# Mutating a minibinder against ribosomal protein S25

The target was 40S ribosomal protein S25 from *Emiliania huxleyi*.

Target sequence: LVLFDKITYDKMLADVPKLKLITPSIISEKLKCNGSLARKAVKELLSQKLIRPILTHKSQCVYTRASH

Starting binder sequence: NSPEEDARLLKIVKELKKIYISLVKKKAKEGNLTSKVIDQLRDASILIRIMRSAVIEGGVPASKIYALIPLFMSIVEDVKAQ

Backbone model:
């Protein structure tokens, strides 16, 4: 993921998958990034299977930590 | 979803909101509003809002809305354990 510096990327991998509730807004808040980067972070975390979707709807995208 | 299932889902959301409000009051009375507890309570309130909006706006299968309930209760139990 080339859109994050190394410190933020490492923080993303360490912190976000531990959360029970994950949305692009929550990621944006935790990583202090805009919504576009937050959505890219979701894509990266999904590709690594670190998070899983619960509800994906046009206006509401909810994810949670991978099951263990 | 049918009008009957939407009504049932909204009733469920109202019950989850009662659980949430009771928990906020309990933690406030105990003086146990650490930053961790506040973040967890915020997550629970976000889930309530998401579930309610999903029912009202439509286009979300009931099964997806029901799947959020265990997550909400897990957060509630985490808060209770604090």

All structures and binding effects below were computed, so they are plausible estimates rather than measurements.

## Trial 1: Asp43 to Arg, Leu68 to Met

With the binder mutations Asp43 to Arg and Leu68 to Met, predicted binding was far poorer than for the parent sequence, meaning the best design so far. Asp43, in helix 2, had rested against target Leu21, and Leu68, in helix 3, against target Ile54. The variant could not be placed reliably, leaving the cause unresolved.

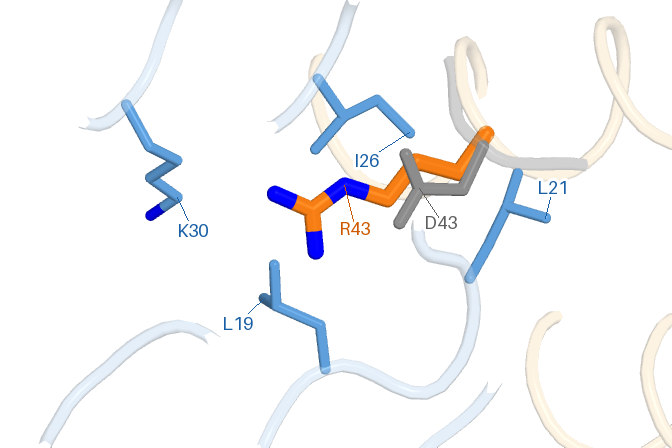
Asp43 to Arg near target Leu19, Leu21, Ile26 and Lys30, with the old side chain gray, the new one orange and target residues blue. Only one of the repeated predictions is pictured each time, with dashes for its possible hydrogen bonds; a bond that most other predictions lack is treated as absent in the text.

## Trial 2: Ala54 to Met, Leu71 to Tyr

Introducing Ala54 to Met and Leu71 to Tyr sharply decreased predicted affinity. Ala54 had only grazed target Gln60, while Leu71 had lain against target Lys20. Both replacements added bulk, but without a dependable model of the complex, crowding remained a guess.

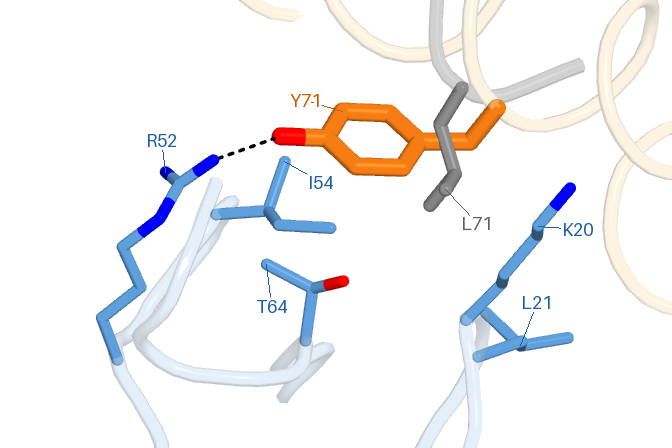
Leu71 to Tyr near target Lys20, Leu21, Arg52, Ile54 and Thr64.

## Trial 3: Val60 to Ser, Ser74 to Asn

For Val60 to Ser with Ser74 to Asn, the computed result was a large loss. Val60, in a binder loop, had contacted target Leu55 and His57, and Ser74 had hydrogen-bonded to target Lys20. No trustworthy arrangement emerged, though serine would offer less nonpolar surface than valine.

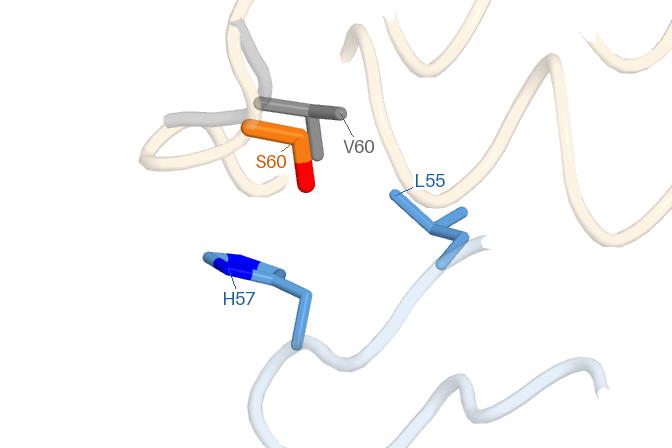
Val60 to Ser beside target Leu55 and His57.

## Trial 4: Val60 to Lys, Leu68 to Met

When Val60 to Lys and Leu68 to Met were applied, modelled binding weakened. Lys60 still met target Leu55 and His57, and Met68 still met target Ile54. Binder Ser74 gained a backbone hydrogen bond to target Lys20, but binder Gly59 lost one to target His57, and binder Lys64 left target Leu55. The longer, flexible side chains may have unsettled this region.

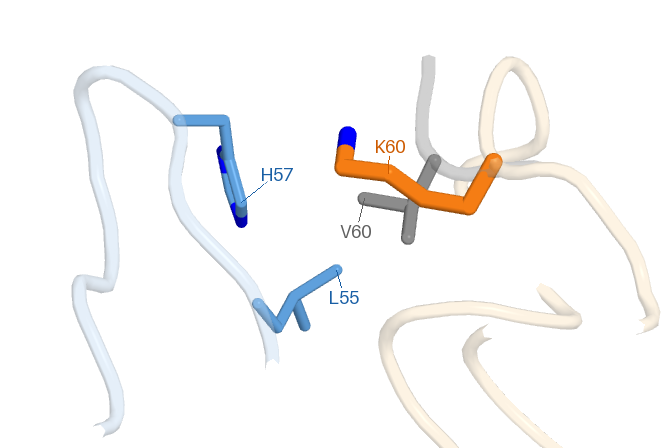
Val60 to Lys beside target Leu55 and His57.

## Trial 5: Gly59 to Arg, Val60 to Asn

The variant with Gly59 to Arg and Val60 to Asn was predicted to bind less favorably. Arg59 touched target Lys58 in place of glycine's backbone hydrogen bond to target His57. Asn60 kept target Leu55 and hydrogen-bonded to the backbone of target Thr56, but also left His57. The new contacts apparently did not repay those losses.

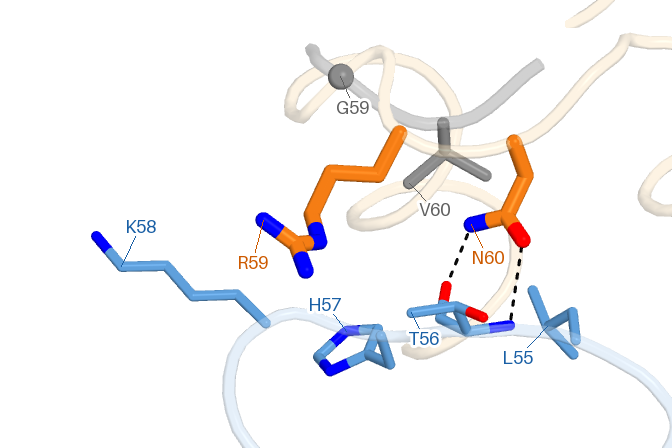
Gly59 to Arg and Val60 to Asn beside target Leu55, Thr56, His57 and Lys58.

## Trial 6: Glu57 to Asn, Leu68 to Tyr

With Glu57 to Asn and Leu68 to Tyr, the binder was expected to bind much less tightly. Glu57 had merely brushed target Ser59 and Gln60. A tyrosine ring might have fitted poorly where leucine met target Ile54, but the complex was too uncertain to tell.

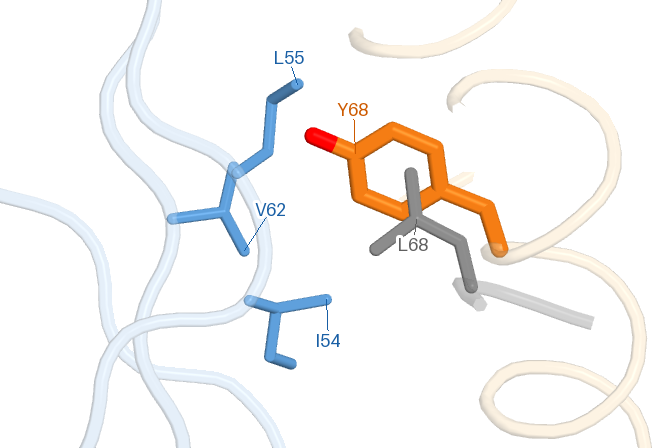
Leu68 to Tyr near target Ile54, Leu55 and Val62.

## Trial 7: Arg42 to Lys, Glu57 to Asp, Leu68 to Asp

Combining Arg42 to Lys, Glu57 to Asp and Leu68 to Asp made predicted binding far poorer, with no reliable placement. Arg42 had formed a salt bridge with target Glu29, and Glu57 had been marginal. Both kept their charge, whereas Asp68 put a charge at a hydrophobic contact with target Ile54, making it a plausible but unproven cause.

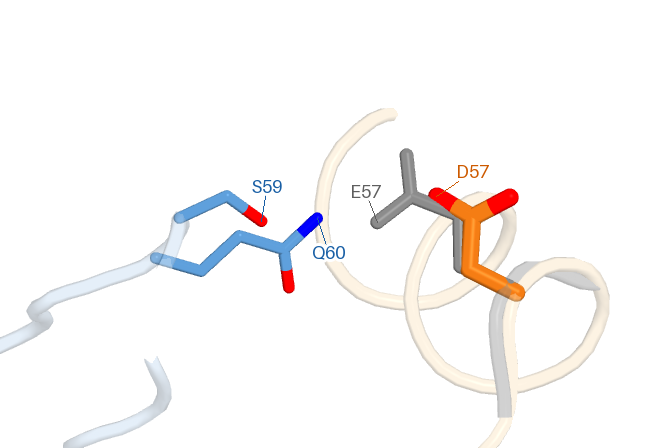
Glu57 to Asp near target Ser59 and Gln60, with the variant laid onto the parent's pose.

## Trial 8: Ala28 to Ile, Ile46 to Arg

Introducing Ala28 to Ile and Ile46 to Arg increased predicted affinity. Position 28, in helix 1, made no lasting target contact either way. Ile46, in helix 2, had touched target Leu21; Arg46 kept that contact, reached target Ile26 and formed a salt bridge with target Glu29. Arginine's hydrocarbon stem and charged tip probably suited this border between nonpolar and acidic surface. Both mutations entered the parent sequence.

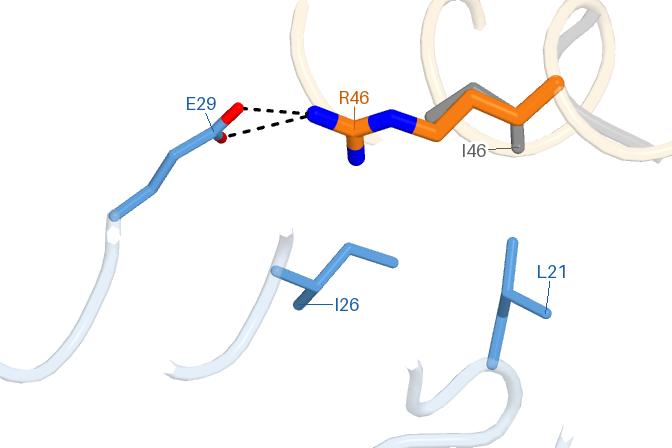
Ile46 to Arg beside target Leu21, Ile26 and Glu29.

## Trial 9: Pro3 to Asp, Ala54 to Ser

For Pro3 to Asp with Ala54 to Ser, the computed result was a gain. Position 3 stayed outside the interface. Ala54 had grazed target Leu55, and Ser54 grazed both it and target Gln60. Neighboring binder Ser53 gained a hydrogen bond to target Gln60, so any benefit may have been indirect. Both mutations were carried forward.

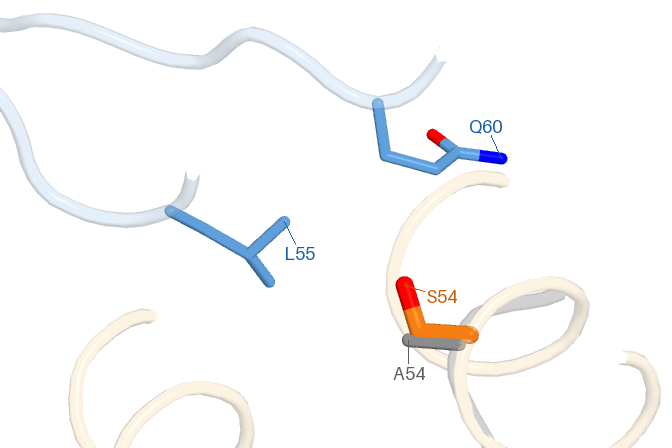
Ala54 to Ser near target Leu55 and Gln60.

## Trial 10: Arg46 to Ile, Glu57 to Gln

When Arg46 to Ile and Glu57 to Gln were applied, modelled binding weakened. Position 57 still only brushed target Gln60. Ile46 retained target Leu21 but lost target Ile26 and the salt bridge to target Glu29, while binder Arg42 came near the like-charged target Lys30. This reversal supported a role for Arg46 in the earlier gain.

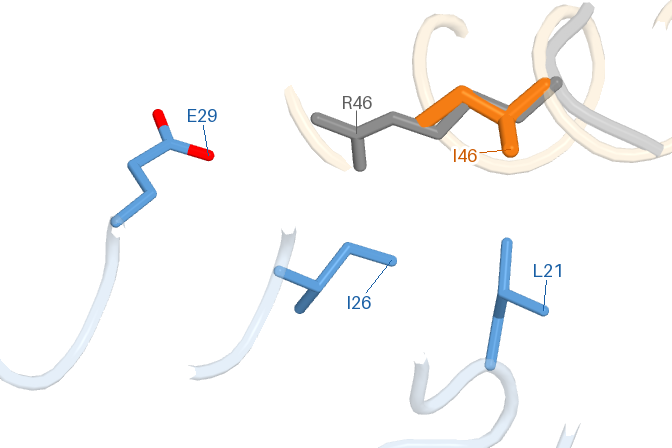
Arg46 to Ile beside target Leu21, Ile26 and Glu29.

## Trial 11: Lys29 to Asp, Ala44 to Leu, Glu57 to Ser

The variant with Lys29 to Asp, Ala44 to Leu and Glu57 to Ser was predicted to bind more favorably. Binder positions 29 and 44 had no persistent target contact before or after, and Ser57 gave up glutamate's faint touch on target Gln60. The contacts did not explain the improvement. All three mutations joined the parent sequence.

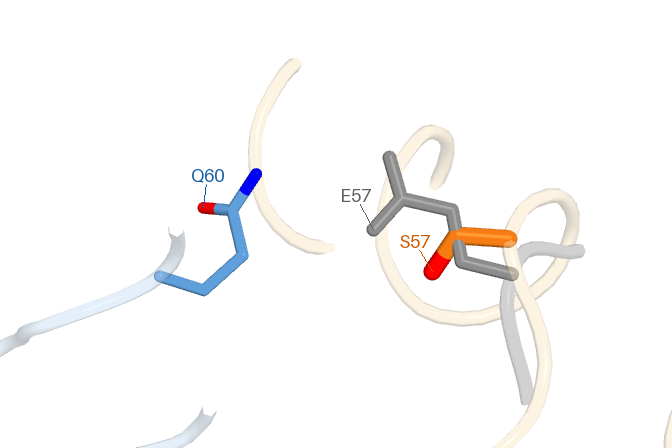
Glu57 to Ser near target Gln60.

## Trial 12: Arg46 to Glu, Ser54 to Lys

With Arg46 to Glu and Ser54 to Lys, the binder was expected to bind less tightly. Glu46 kept only target Leu21, and its charge could not pair with target Glu29. Lys54 hydrogen-bonded to target Ser59 and leaned on target Gln60, which also gained contacts from binder Arg49 and Ile50. However, binder Ser53 lost its hydrogen bond to that glutamine, and binder Val60 left target Leu55. The losses apparently outweighed the additions.

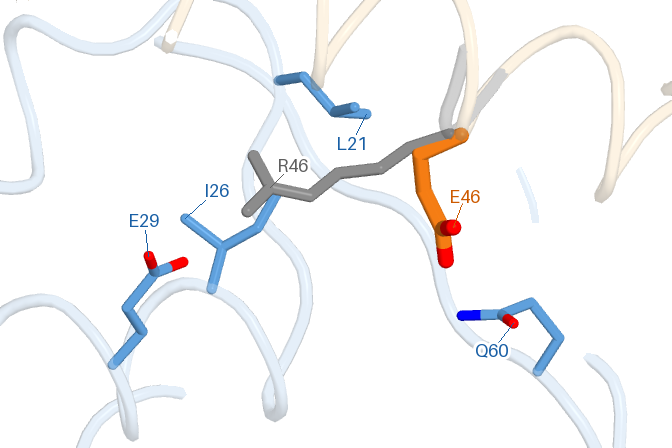
Arg46 to Glu near target Leu21, Ile26, Glu29 and Gln60.

## Trial 13: Arg46 to Tyr, Ile75 to Leu

Making Arg46 to Tyr and Ile75 to Leu left predicted binding far poorer. Leu75 preserved the contact with target Lys20. Tyr46 lay against target Ser25 and Ile26, abandoning target Leu21 and Glu29, and the salt bridge between binder Asp39 and target Lys30 disappeared. A rigid, neutral ring seemed a poor substitute for arginine.

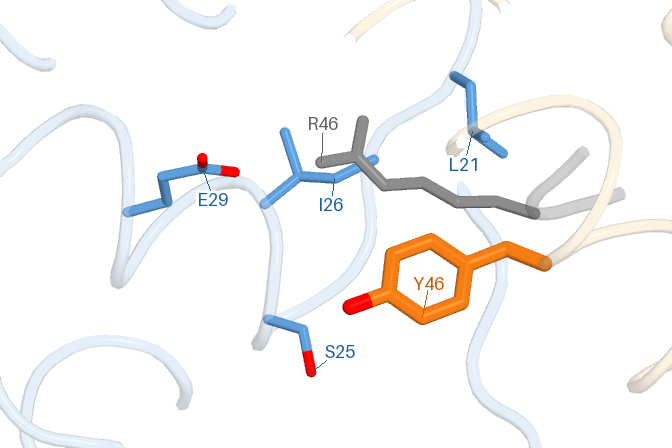
Arg46 to Tyr beside target Leu21, Ser25, Ile26 and Glu29.

## Trial 14: Arg49 to Lys, Ser74 to Asp

Introducing Arg49 to Lys and Ser74 to Asp left predicted affinity about the same. Position 49 made no steady target contact. Asp74 replaced serine's hydrogen bond to target Lys20 with a salt bridge and side-chain packing, perhaps an even trade because binder Asp78 already paired with that lysine. The parent sequence was retained.

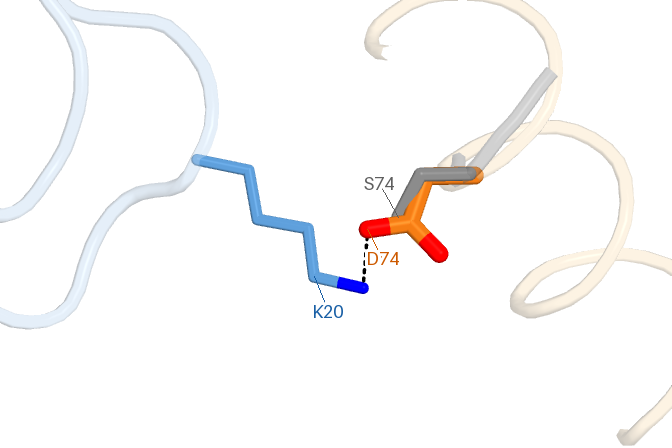
Ser74 to Asp beside target Lys20.

## Trial 15: Leu71 to Glu, Ser74 to Asp

For Leu71 to Glu with Ser74 to Asp, the computed result was a large loss, and no dependable complex emerged. Since Asp74 had just been tolerated, Glu71 was the likelier cause. Leu71 had lain against target Lys20, and that site presumably needed hydrocarbon contact more than another acid.

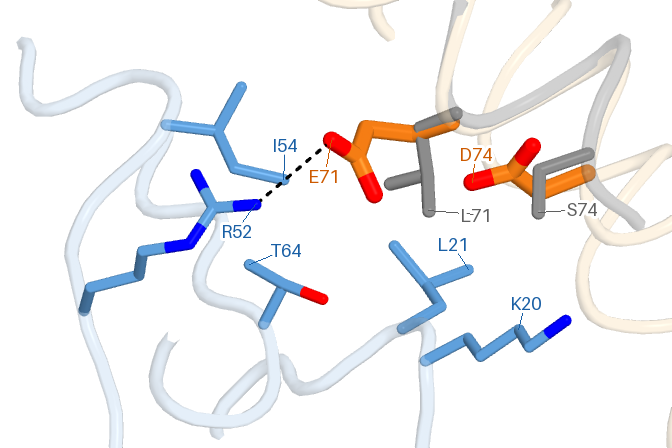
Leu71 to Glu and Ser74 to Asp near target Lys20, Leu21, Arg52, Ile54 and Thr64.

## Trial 16: Glu15 to Arg, Arg46 to Ile, Ile50 to Leu

When Glu15 to Arg, Arg46 to Ile and Ile50 to Leu were applied, modelled binding weakened greatly. Position 15 stayed clear of the target, and Ile46 again kept only target Leu21. Leu50 spread from target Val62 to Leu55 and Gln60, while binder Leu68 lost Val62. Binder Arg42 gained target Ile26, but binder Asp39 approached the like-charged target Glu29. Altered packing may have compounded the loss of Arg46.

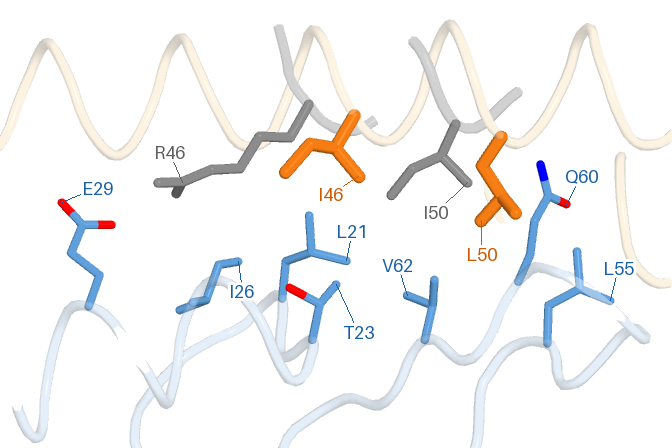
Arg46 to Ile and Ile50 to Leu near target Leu21, Ile26, Glu29, Leu55, Gln60 and Val62.

## Trial 17: Ile50 to Phe, Leu68 to Met

The variant with Ile50 to Phe and Leu68 to Met was predicted to bind far less favorably. Phe50 kept target Val62 and added target Thr23, and binder Ser54 gained a hydrogen bond to target Gln60. Yet where Leu68 had covered target Ile54, Leu55 and Val62, Met68 reached only Leu55. Either mutation could have spoiled the hydrophobic fit.

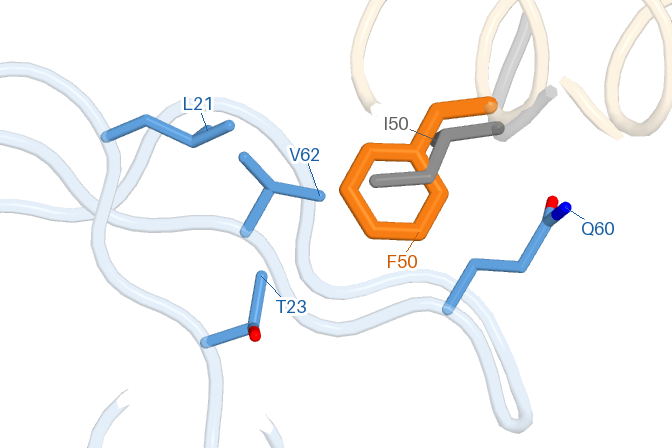
Ile50 to Phe near target Leu21, Thr23, Gln60 and Val62.

## Trial 18: Asp43 to Ile, Val60 to Lys, Ser74 to Gln

With Asp43 to Ile, Val60 to Lys and Ser74 to Gln, the binder was expected to bind much less tightly. The original residues had contacted target Leu21, Leu55 with His57, and Lys20, respectively. The variant's position was too uncertain to separate the effects.

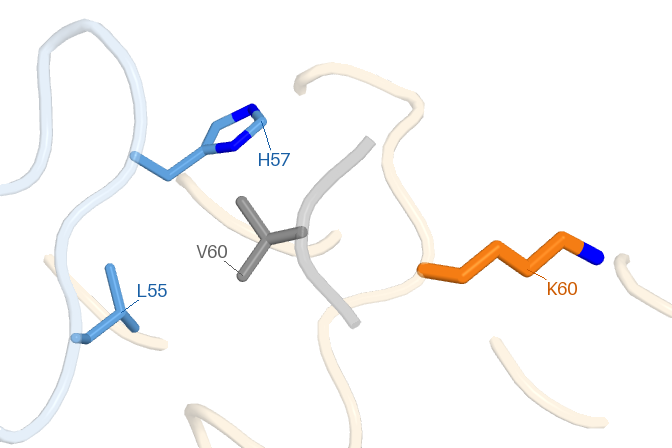
Val60 to Lys near target Leu55 and His57, with the variant laid onto the parent's pose.

## What the predictions favored

The best design came from trial 11, with a confidently modelled interface and far better predicted binding than the start. It carried Pro3 to Asp, Ala28 to Ile, Lys29 to Asp, Ala44 to Leu, Ile46 to Arg, Ala54 to Ser and Glu57 to Ser.

Final binder sequence: NSDEEDARLLKIVKELKKIYISLVKKKIDEGNLTSKVIDQLRDLSRLIRIMRSSVISGGVPASKIYALIPLFMSIVEDVKAQ

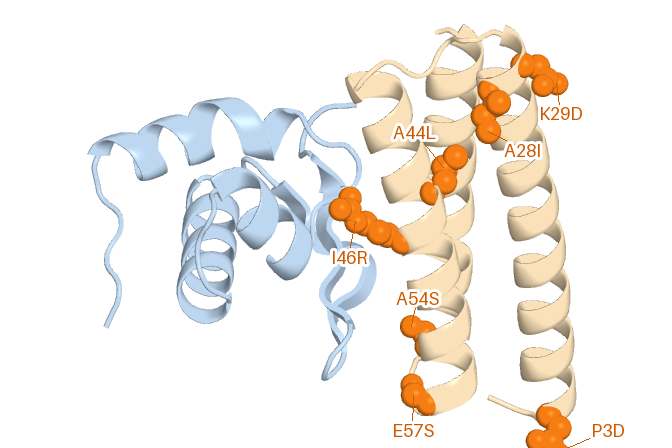
The final complex, with the target pale blue, the binder pale orange and side chains differing from the start as orange spheres.

Along binder helix 2, the predictions favored complementary charges: Asp39 for target Lys30, and Arg42 and Arg46 for target Glu29. Arg46 also covered target Ile26 and, with binder Asp43 and Leu47, target Leu21. Binder Ser53 supplied a small polar partner for target Gln60.

Against the target's strands, they favored branched aliphatic side chains: binder Ile50 on Val62, binder Val60 on Leu55 and His57, and binder Leu68 on Ile54, Leu55 and Val62. Binder Lys64 also lay against target Leu55. Target Lys20 was held by nonpolar Leu71 and Ile75, acidic Asp78, and either serine or aspartate at binder position 74.

The predictions argued against replacing Arg46, replacing Asp43, and putting aromatic, polar, charged or more flexible residues at binder positions 50, 60, 68 and 71. Because every trial combined mutations, these preferences remained inferences.